User: The target is translation initiation factor 1A from Archaea, and the binder is an antibody Fv, each chain numbered sequentially.
Target sequence: MAYYKKRKNEPDEEHVRVILPNKNKGEVFGYIERKAGAYRMYVRCADGKVRMCRIPGAKRRRMWIRENDLVIIKPWELEEDTKGDIVHLYTKGQEANLRGRGFLKAFETEI
Starting design, heavy then light chain: VH: DVQLQESGPSLVKPSQTLSLTCSVTGDSITSEWWSWIRKFPGNRLEYMGFVHYSGGVYYNPSLKSRISITRDTSKNQYYLDLNSVTTEDTATYYCANRKLNYWGQGTLVTVSA VL: DIVLTQSPATLSVTPGNSVSLSCRASQSLMELLHWYQQKSHESPRLLIKYASILESGIPSRFSGSGSGTDFTLSINSVETEDFGMYFCQQSITKPYTFGGGTKLEIK

A model of the two together, with the target as the first chain:
């Protein structure tokens, strides 16, 4: 079996942490509903709200967001029910990990 | 190209269970979420519920005690069961995808003694 | 539940003329309002999504506008094939709801 070499600074997927929304900051999971512009999109959030969310300027070069991507939303303090910032983008592997651990039930079952 | 088709009985007696099948072709039912909608006489539309691609369900609260939506991924079909029907459940029943841009042709179900 | 009120209930128009159909919501939908056409003996057909985005394959004489609580579907130069029922539908809050419809008929 040939050795697999990783490029410098490429994280090993087995060691990448799957972060969670910080409830103390009001962060919630969201799924991208539709892009409204290059850096703005409607996000259907785990708390049952739809928000117009933006990619903050500092993150714009690092986030390639598509419909149905799983993200973390930080709602704005003013207009917290309708607006927010996208603070993290999950890979499909991370999404599968979270689903297997039961963190995405708000999107999968009715309460 | 996605196609949906409803099938089931056109006549159901009060107190029985209305059972319908939606057959999906051109897409896997595990790649999307799938809806049931009905249209009453008088042109009132009601969103009944959906099955999520992970297998979870949502039901309209007005129907929650009576409705069940299930699927069979090996047949690429999903199902509606509506229990304890009355004449007020007479409607044309549609299956549709999540975005509601693909609809079946609809099937009229009459509830009559 | 969010109530969508469509007006007028019936709209009579001569082919070639333009019309506007109204949908008003009991609370803000932002732009999550969609328009459907249903002709006799046919399934509903999506025309406009997210208030103003024309669905693929829909003629450009159809357009939508509005946000929040007031929405308009416009048909420029109505054709004979356009007669039928028109429904608005909101997707912001479950249960999703439809308006009562506007019947577009030949004058």
């Amino acid at each position: 079996m040939a050795y697999y070499k990783k490029r410098k600074n490429e994280p090993d997927e087995e060691h990448v942490r799957v972060i969670l929304p910080n409830k103390n900051k009001g962060e919630v999971f969201g799924y991208i509903e539709r892009k409204a512009g290059a850096y703005r999109m409607y996000v259907r959030c785990a708390d049952g709200k739809v928000r117009m969310c933006r990619i903050p300027g500092a993150k714009r070069r690092r986030m390639w967001i598509r419909e149905n991507d799983l993200v973390i939303i930080k709602p704005w303090e003013l207009e917290e029910d309708t607006k927010g910032d996208i603070v993290h983008l999950y890979t499909k592997g991370q999404e599968a990990n979270l689903r297997g651990r039961g963190f995405l039930k708000a999107f999968e079952t009715e309460i | 190209d996605v196609q949906l088709q409803e099938s089931g009985p056109s006549l159901v007696k009060p107190s029985q269970t209305l059972s319908l099948t939606c057959s999906v072709t051109g897409d896997s039912i595990t790649s999307e979420w799938w809806s049931w909608i009905r249209k009453f006489p008088g042109n009132r539309l009601e969103y009944m519920g959906f099955v999520h691609y992970s297998g979870g369900v949502y039901y309209n609260p007005s129907l929650k005690s009576r409705i069940s939506i299930t699927r069979d991924t090996s047949k690429n079909q999903y199902y509606l069961d509506l229990n304890s029907v009355t004449t007020e459940d007479t409607a044309t029943y549609y299956c549709a995808n999540r975005k509601l841009n693909y609809w079946g042709q609809g099937t009229l179900v009459t509830v009559s003694a | 539940d969010i109530v969508l009120t469509q007006s007028p209930a019936t709209l009579s128009v001569t082919p070639g003329n333009s019309v506007s159909l109204s949908c008003r919501a009991s609370q803000s939908l932002m732009e999550l309002l969609h328009w459907y056409q249903q002709k006799s003996h046919e399934s509903p057909r999506l025309l406009i999504k997210y208030a103003s985005i024309l669905e693929s394959g829909i003629p450009s004489r159809f357009s939508g506008s509005g946000s929040g609580t007031d929405f308009t579907l416009s048909i420029n130069s109505v054709e004979t094939e356009d007669f039928g029922m028109y429904f608005c539908q909101q997707s912001i809050t479950k249960p999703y709801t439809f308006g009562g419809g506007t019947k577009l008929e030949i004058k």
Nothing here has been tested at the bench: the structures are computed, and each change is judged by how favorably a model rates the predicted interface. Step one is light M30→Y, in CDR-L1. Keep, cut, or indifferent?

Advisor: Cut; binding is predicted to worsen. Light M30 packs against the target's Y42 and V50. Y30 stays on Y42 but trades V50 for T82, and neighboring light E31 loses its salt bridge with the target's R34. A likely reason is that flexible, greasy methionine suits this patch better than a bulkier ring with a polar hydroxyl. The working design stays as it was.

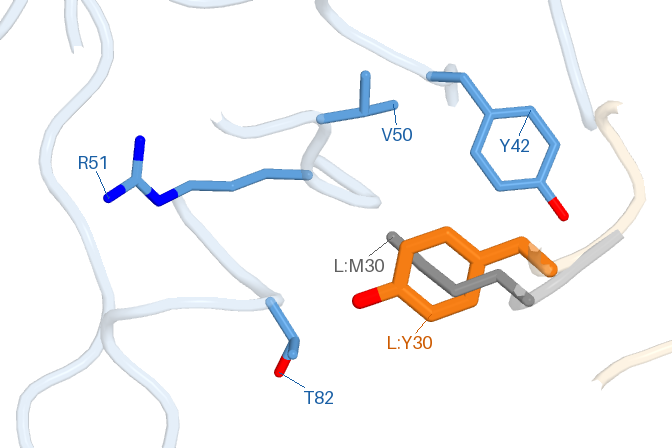
Close-up of light M30→Y, with the old side chain gray, the new one orange and target residues including Y42, V50 and T82 blue. In every panel, a dashed line is a polar contact in that particular model; some don't hold up in repeat predictions, and the text doesn't count them.

User: Next, two changes together: heavy S54→T in CDR-H2 + light L32→F in CDR-L1. Do they help or hurt?

Advisor: They help, by prediction, and both are carried forward. Heavy S54 makes only slight contact with the target's R99 and E108, while T54 packs against E108. Light L32 already sits on the target's Y42 and V50; F32 keeps both and reaches E33 as well. The extra bulk probably fills space on each side, but the pair was judged together, so neither change can claim the gain.

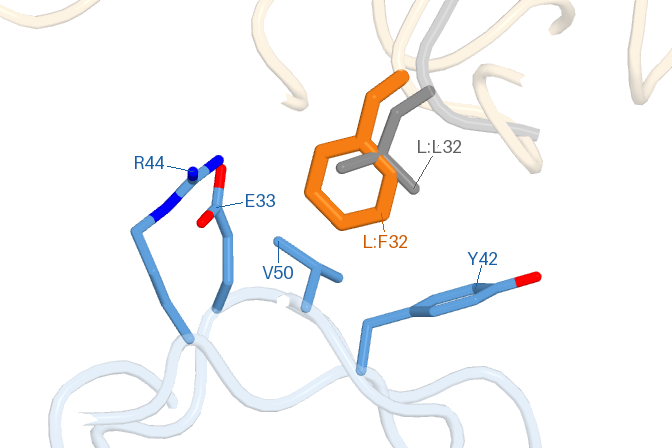
Close-up of light L32→F beside the target's E33, Y42 and V50.

User: Now light F32→L + light I92→Y, the second in CDR-L3. Label the variant as gain, loss, or neutral.

Advisor: Loss, as predicted. L32 gives up the contact with the target's E33 and keeps Y42 and V50. Y92 holds what I92 had: a hydrogen bond from its backbone to the target's R44, and packing on V50. A few contacts even appear elsewhere, including light E31 hydrogen bonding to the target's Y42. The smaller side chain at 32 may be the cost, but I92→Y could share the blame. F32 and I92 stay in the working design.

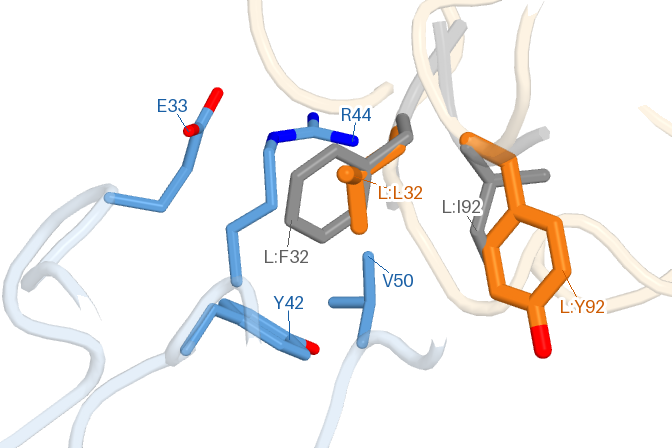
Close-up of light F32→L and I92→Y near the target's E33, Y42, R44 and V50.

User: Heavy G56→K, in CDR-H2: keep, cut, or indifferent?

Advisor: Cut; the computed binding gets worse. G56 has no side chain and only brushes the target's E108 and T109. K56 packs against both, and its positive charge is near an acidic residue, which sounds favorable on paper. The contacts don't explain the drop, so this is a reminder that more contact isn't always better. G56 stays.

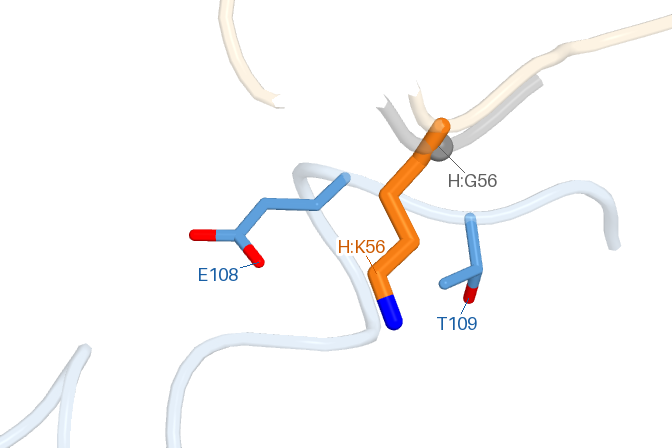
Close-up of heavy G56→K at the target's E108 and T109.

User: Two in the light chain: I53→R in CDR-L2 + K94→E in CDR-L3. Help or hurt?

Advisor: They hurt, according to the model. Light I53 packs on the target's R34; R53 puts a second positive charge beside it, and that repulsion is a plausible cause. Position 94 has no steady contact before or after. The whole pose also shifts: heavy W33 and H52 pick up contacts with the target's Y31, E95 and R99, while heavy H52 leaves E108 and light M30 leaves V50. With two changes and a moved pose, the blame can't be assigned firmly. Neither change is kept.

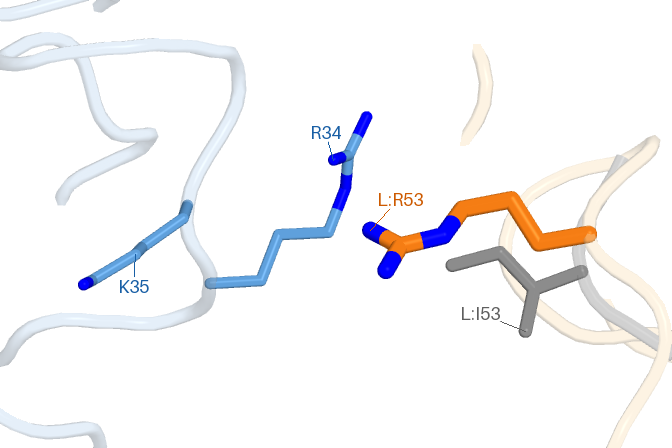
Close-up of light I53→R beside the target's R34 and K35.

User: Light T93→S, in CDR-L3. Gain, loss, or neutral?

Advisor: Neutral; predicted binding is about the same. Neither T93 nor S93 has a steady contact with the target, and the two are both small and polar, so a flat result is unsurprising. Light E31 gains a hydrogen bond to the target's Y42, without a visible benefit. The working design keeps T93.

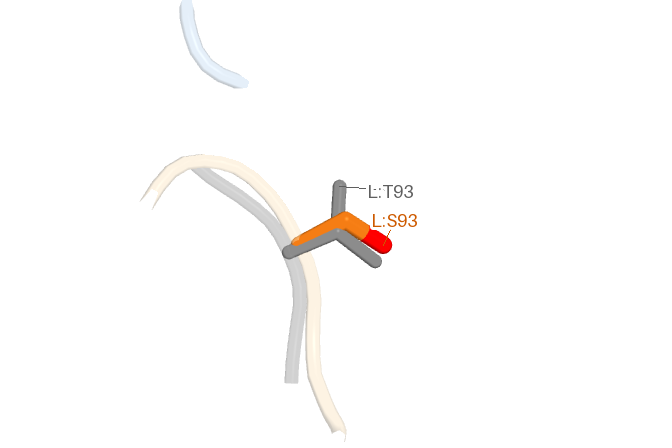
Close-up of light T93→S, with no target residue near enough to be drawn.

User: Heavy W33→Q in CDR-H1 + heavy H52→K in CDR-H2. Keep, cut, or indifferent?

Advisor: Cut; the prediction is weaker binding. W33 touches the target's F107 only lightly, and Q33 loses even that. K52 still packs on E108 and adds a salt bridge with E110, and light K94 forms another with E110. So new charge pairs don't rescue this variant. Losing an aromatic side chain at 33 may matter, but the pair doesn't separate the two effects. W33 and H52 remain.

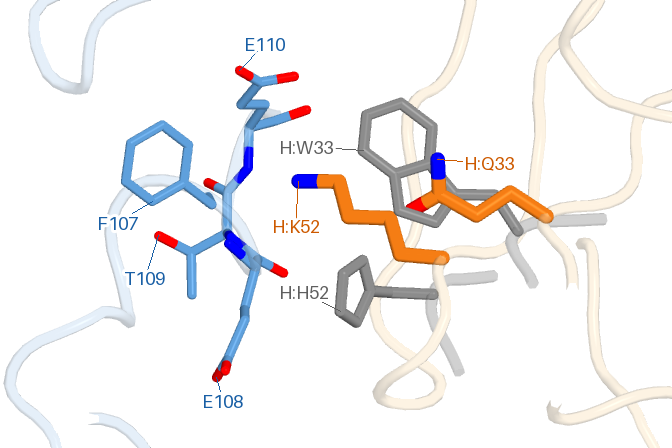
Close-up of heavy W33→Q and H52→K around the target's F107, E108 and E110.

User: Then heavy H52→Y alone. Does it help or hurt?

Advisor: It hurts, in the model's view. H52 packs on the target's E108. Y52 keeps that, packs on F107 too, and its side chain hydrogen bonds to F107's backbone. Heavy T54 also gains packing on the target's R99. The contact list looks richer, yet the verdict is worse, and nothing in it says why. H52 stays in the working design.

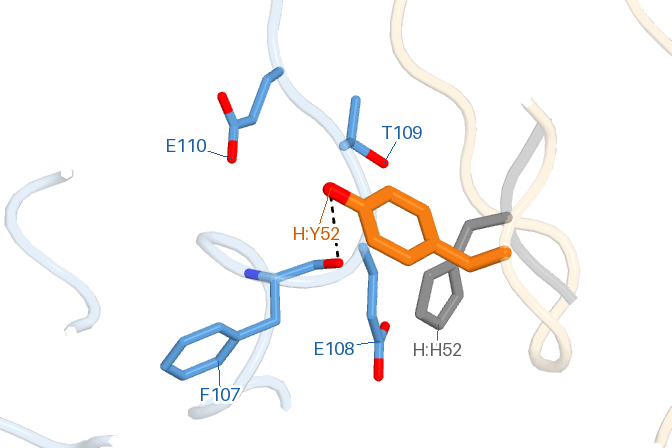
Close-up of heavy H52→Y near the target's F107 and E108.

User: Light Y50→R, in CDR-L2. How would you label it: gain, loss, or neutral?

Advisor: Loss, and a large one by prediction. Y50 hydrogen bonds to the target's E33 and packs on E33 and R34. With R50, the model no longer settles on a binding arrangement it trusts, so there are no new contacts to read. Arginine could in principle pair with E33, but it also brings positive charge up to R34 and gives up the tyrosine ring, which may be why it fails. Y50 stays.

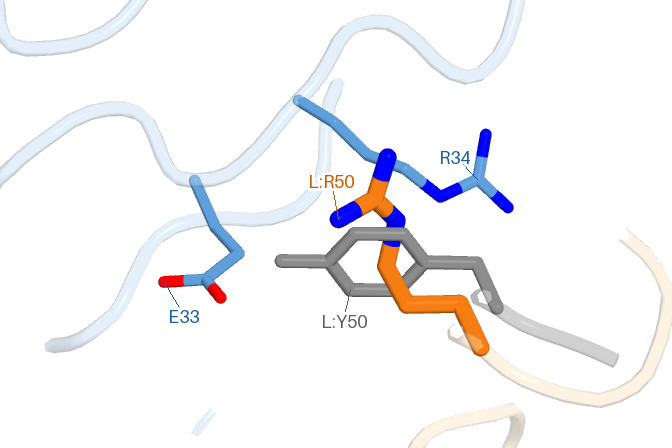
Close-up of light Y50→R at the target's E33 and R34.

User: Heavy Y53→S, in CDR-H2. Keep, cut, or indifferent?

Advisor: Keep; binding is predicted to improve. That may surprise, because Y53 hydrogen bonds to and packs on the target's R99, while S53 only grazes K92 and E95. But the pose shifts. Heavy W33 now packs on the target's Y31 and N68, and heavy H52 moves from E108 to Y31. Some contacts go, including light M30 on V50. One reading is that the smaller side chain lets the heavy chain settle differently. S53 joins the working design.

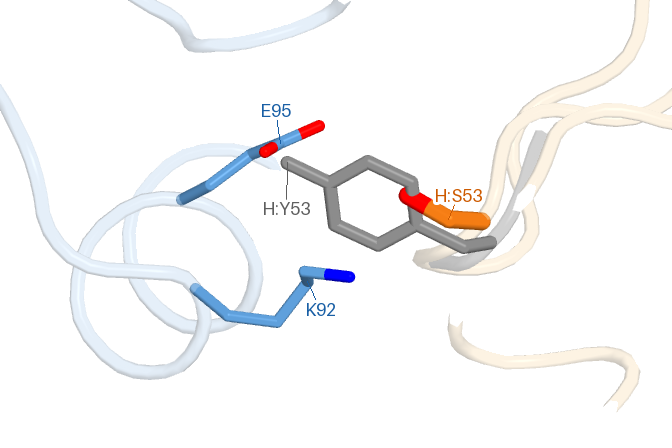
Close-up of heavy Y53→S by the target's K92 and E95, with the old binder laid onto the new pose.

User: Heavy S31→Y in CDR-H1 + heavy Y58→Q in CDR-H2. Help or hurt?

Advisor: They hurt, and badly, in the prediction. S31 lightly touches the target's K92; Y31 of the heavy chain has no steady contact. Q58 actually reaches further than Y58 did, with side-chain hydrogen bonds to the backbone of the target's F107 and E110 and packing on F107 and I111. Heavy Y59 loses its packing on I111. That small loss hardly accounts for so large a fall, and the pair leaves the culprit open. Both changes are dropped.

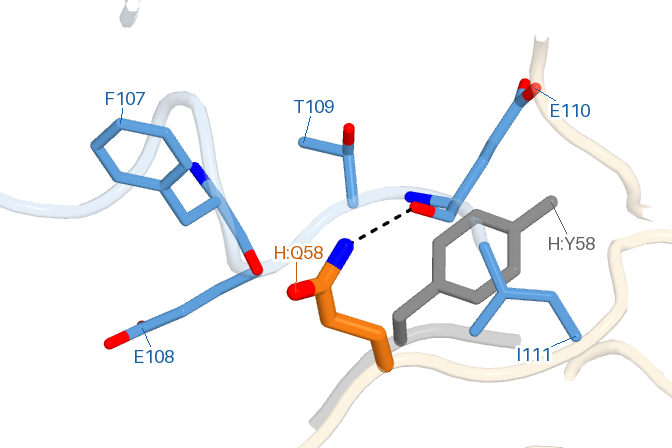
Close-up of heavy Y58→Q among the target's F107, E110 and I111.

User: Heavy S31→R + light Y96→F, in CDR-H1 and CDR-L3. Gain, loss, or neutral?

Advisor: Gain, by prediction, and both are carried forward. Neither new side chain does much directly: R31 loses the light touch on the target's K92, and F96 grazes R44 just as Y96 did. Elsewhere, heavy S53 gains a hydrogen bond to K92 and heavy K99 packs on E33, while heavy R98 loses a hydrogen bond to N68. The previous step showed those same two gains and still failed, so they can't be the whole explanation. Credit stays with the pair.

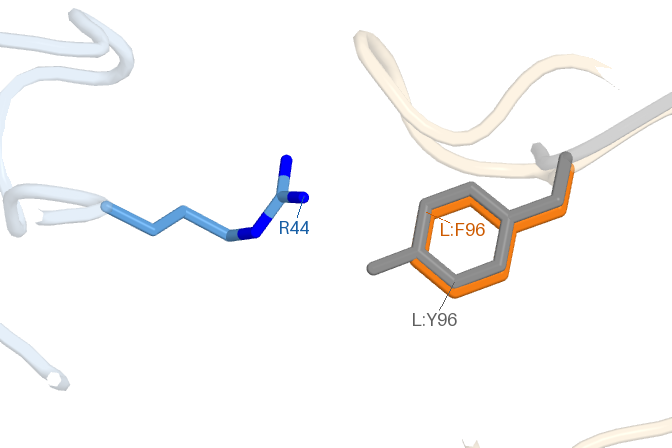
Close-up of light Y96→F next to the target's R44.

User: Heavy G56→F + heavy K99→R, the second in CDR-H3. Keep, cut, or indifferent?

Advisor: Cut; predicted binding falls sharply. F56 packs on the target's E108, where G56 had only slight contact. R99 of the heavy chain keeps the salt bridge with E67 but loses K99's packing on E33 and its hydrogen bond to E33's backbone. Heavy H52 also lets go of the target's R99 and F107. The same kind of charge at 99 is evidently not a full replacement in this model, though F56 may be responsible for part or all of the fall. G56 and K99 stay.

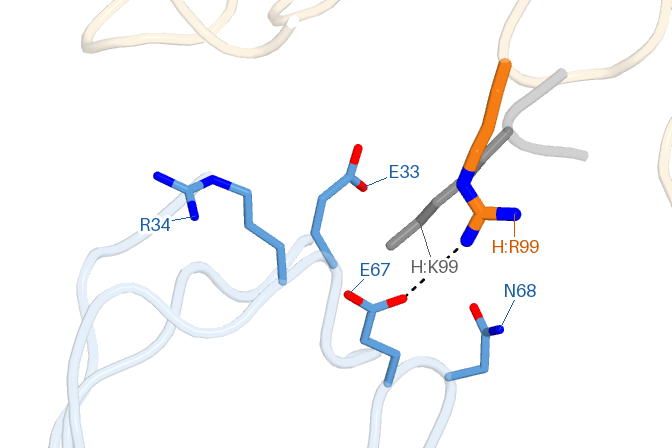
Close-up of heavy K99→R near the target's E33 and E67.

User: Heavy H52→V. Does it help or hurt?

Advisor: It hurts, the model predicts. In the current pose H52 packs on the target's Y31, R99 and F107. V52 only skims E95 and R99, and heavy T54 loses its packing on A96. Valine is smaller and has no ring, so it probably leaves this three-residue contact unfilled. H52 stays.

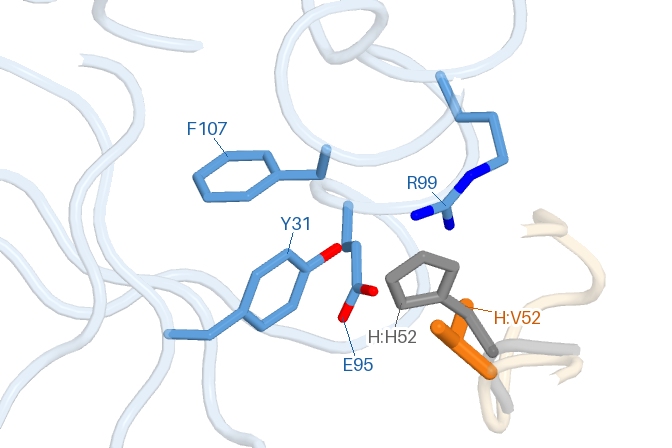
Close-up of heavy H52→V by the target's Y31, R99 and F107.

User: Heavy Y59→K, in CDR-H2. Gain, loss, or neutral?

Advisor: Loss, in the computed ranking. Y59 packs on the target's T109 and hydrogen bonds to it through its own backbone. K59 has no steady contact at all. Swapping a broad aromatic ring for a flexible charged chain likely gives up the packing, and the backbone bond goes with it. Y59 stays in the working design.

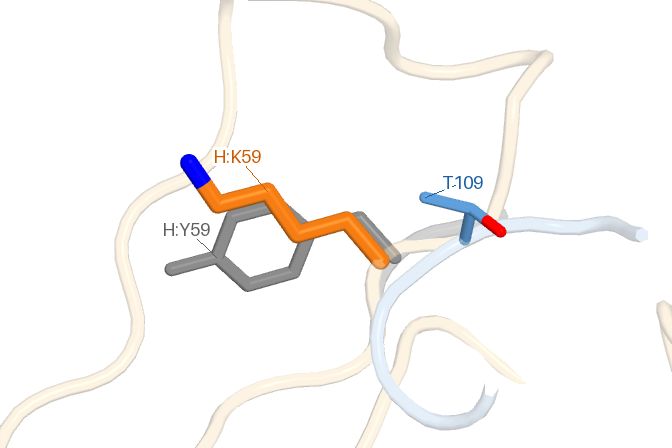
Close-up of heavy Y59→K at the target's T109.

User: Heavy T54→S + heavy R98→K, in CDR-H2 and CDR-H3. Keep, cut, or indifferent?

Advisor: Cut; binding is predicted to be far worse. T54 hydrogen bonds to the target's E95 and R99 and packs on E95 and A96. S54 keeps only its contacts with E95. K98 looks just like R98 on paper: a salt bridge with E33, and an unhelpful like charge near R44. Losing threonine's extra methyl group is a plausible part of the damage, but R98→K can't be cleared. T54 and R98 remain.

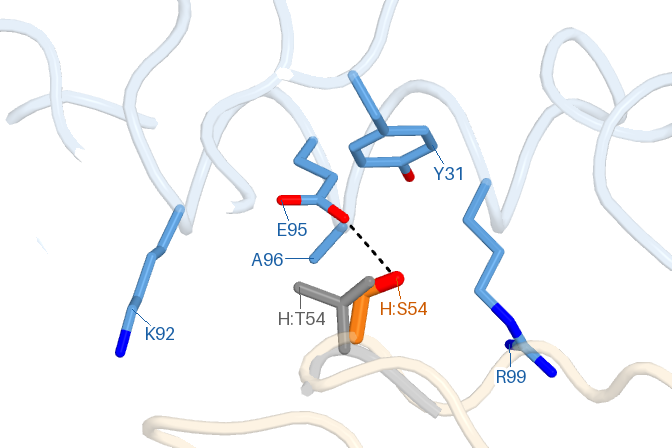
Close-up of heavy T54→S around the target's E95, A96 and R99.

User: Light I92→W, in CDR-L3. Help, hurt, or neither?

Advisor: Neither; the prediction is flat. W92 repeats I92's contacts, a backbone hydrogen bond to the target's R44 and packing on V50. Both side chains are hydrophobic, which may be all this spot asks for. The working design keeps I92.

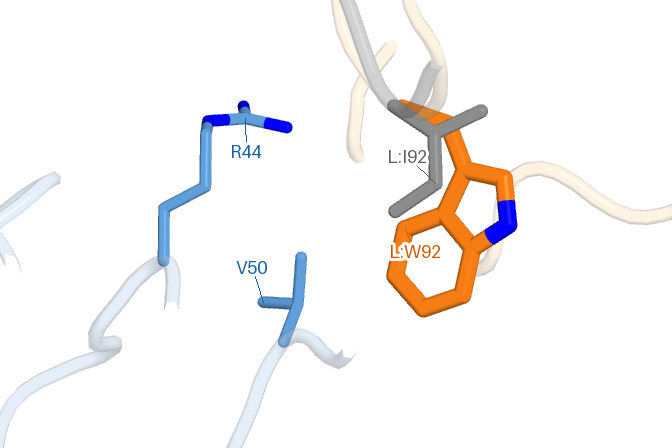
Close-up of light I92→W beside the target's R44 and V50.

User: And light S91→G, also in CDR-L3: gain, loss, or neutral?

Advisor: Neutral, as predicted. S91 hydrogen bonds to the target's R44 through its backbone, and G91 still does, so removing the side chain costs little. Light I92 loses its packing on V50, with no clear effect on the verdict. S91 stays.

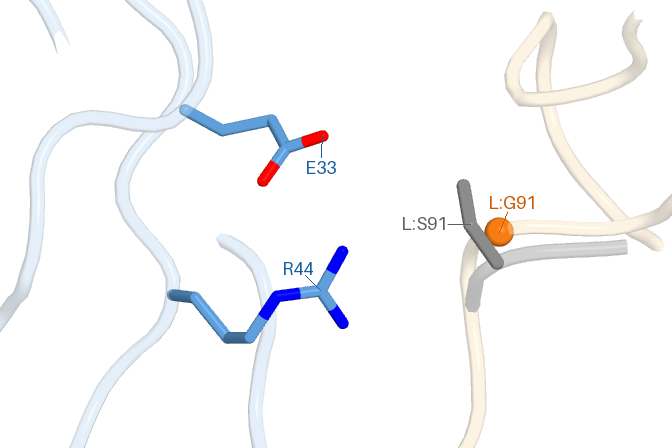
Close-up of light S91→G near the target's E33 and R44.

User: So which design ends up best, and what separates it from the start?

Advisor: The one carrying heavy S31→R, Y53→S and S54→T plus light L32→F and Y96→F. It is predicted to bind far better than the starting design.
Best design, heavy then light chain: VH: DVQLQESGPSLVKPSQTLSLTCSVTGDSITREWWSWIRKFPGNRLEYMGFVHSTGGVYYNPSLKSRISITRDTSKNQYYLDLNSVTTEDTATYYCANRKLNYWGQGTLVTVSA VL: DIVLTQSPATLSVTPGNSVSLSCRASQSLMEFLHWYQQKSHESPRLLIKYASILESGIPSRFSGSGSGTDFTLSINSVETEDFGMYFCQQSITKPFTFGGGTKLEIK

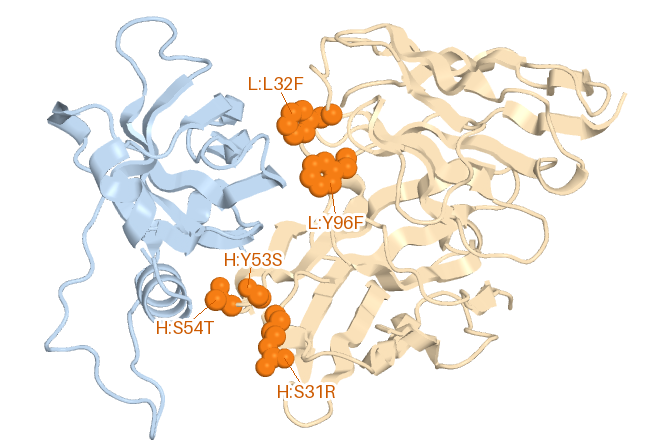
The whole final complex, target pale blue and binder pale orange, with the side chains that differ from the start as orange spheres.

User: What does this target want from a binder?

Advisor: On the heavy chain, the predictions favor H52, which packs on the target's Y31, R99 and F107; valine and tyrosine each lose, and lysine loses alongside W33→Q. At 53 they favor small serine over tyrosine. At 54 threonine looks better than serine, though both tests came in pairs. Y59 should keep its ring against T109. G56 is best left alone: lysine loses there, and phenylalanine was in a pair that failed badly. In CDR-H3, basic R98 and K99 face the acidic E33 and E67, and both conservative swaps sat in losing pairs, so keeping them is the cautious choice.

On the light chain, the target's Y42 and V50 favor greasy side chains: M30 over tyrosine, and probably F32 over leucine, again with paired evidence. Y50 is critical in the model, binding E33 and packing on R34. Positions 91 to 93 are more forgiving: S91→G, I92→W and T93→S all come out flat, though I92→Y was in a losing pair.

What to avoid is added positive charge facing R34, where arginine at light 50 fails badly and arginine at light 53 was in a losing pair. Avoid, too, judging a change by its contact count. Several variants here gain contacts and are still predicted to bind worse.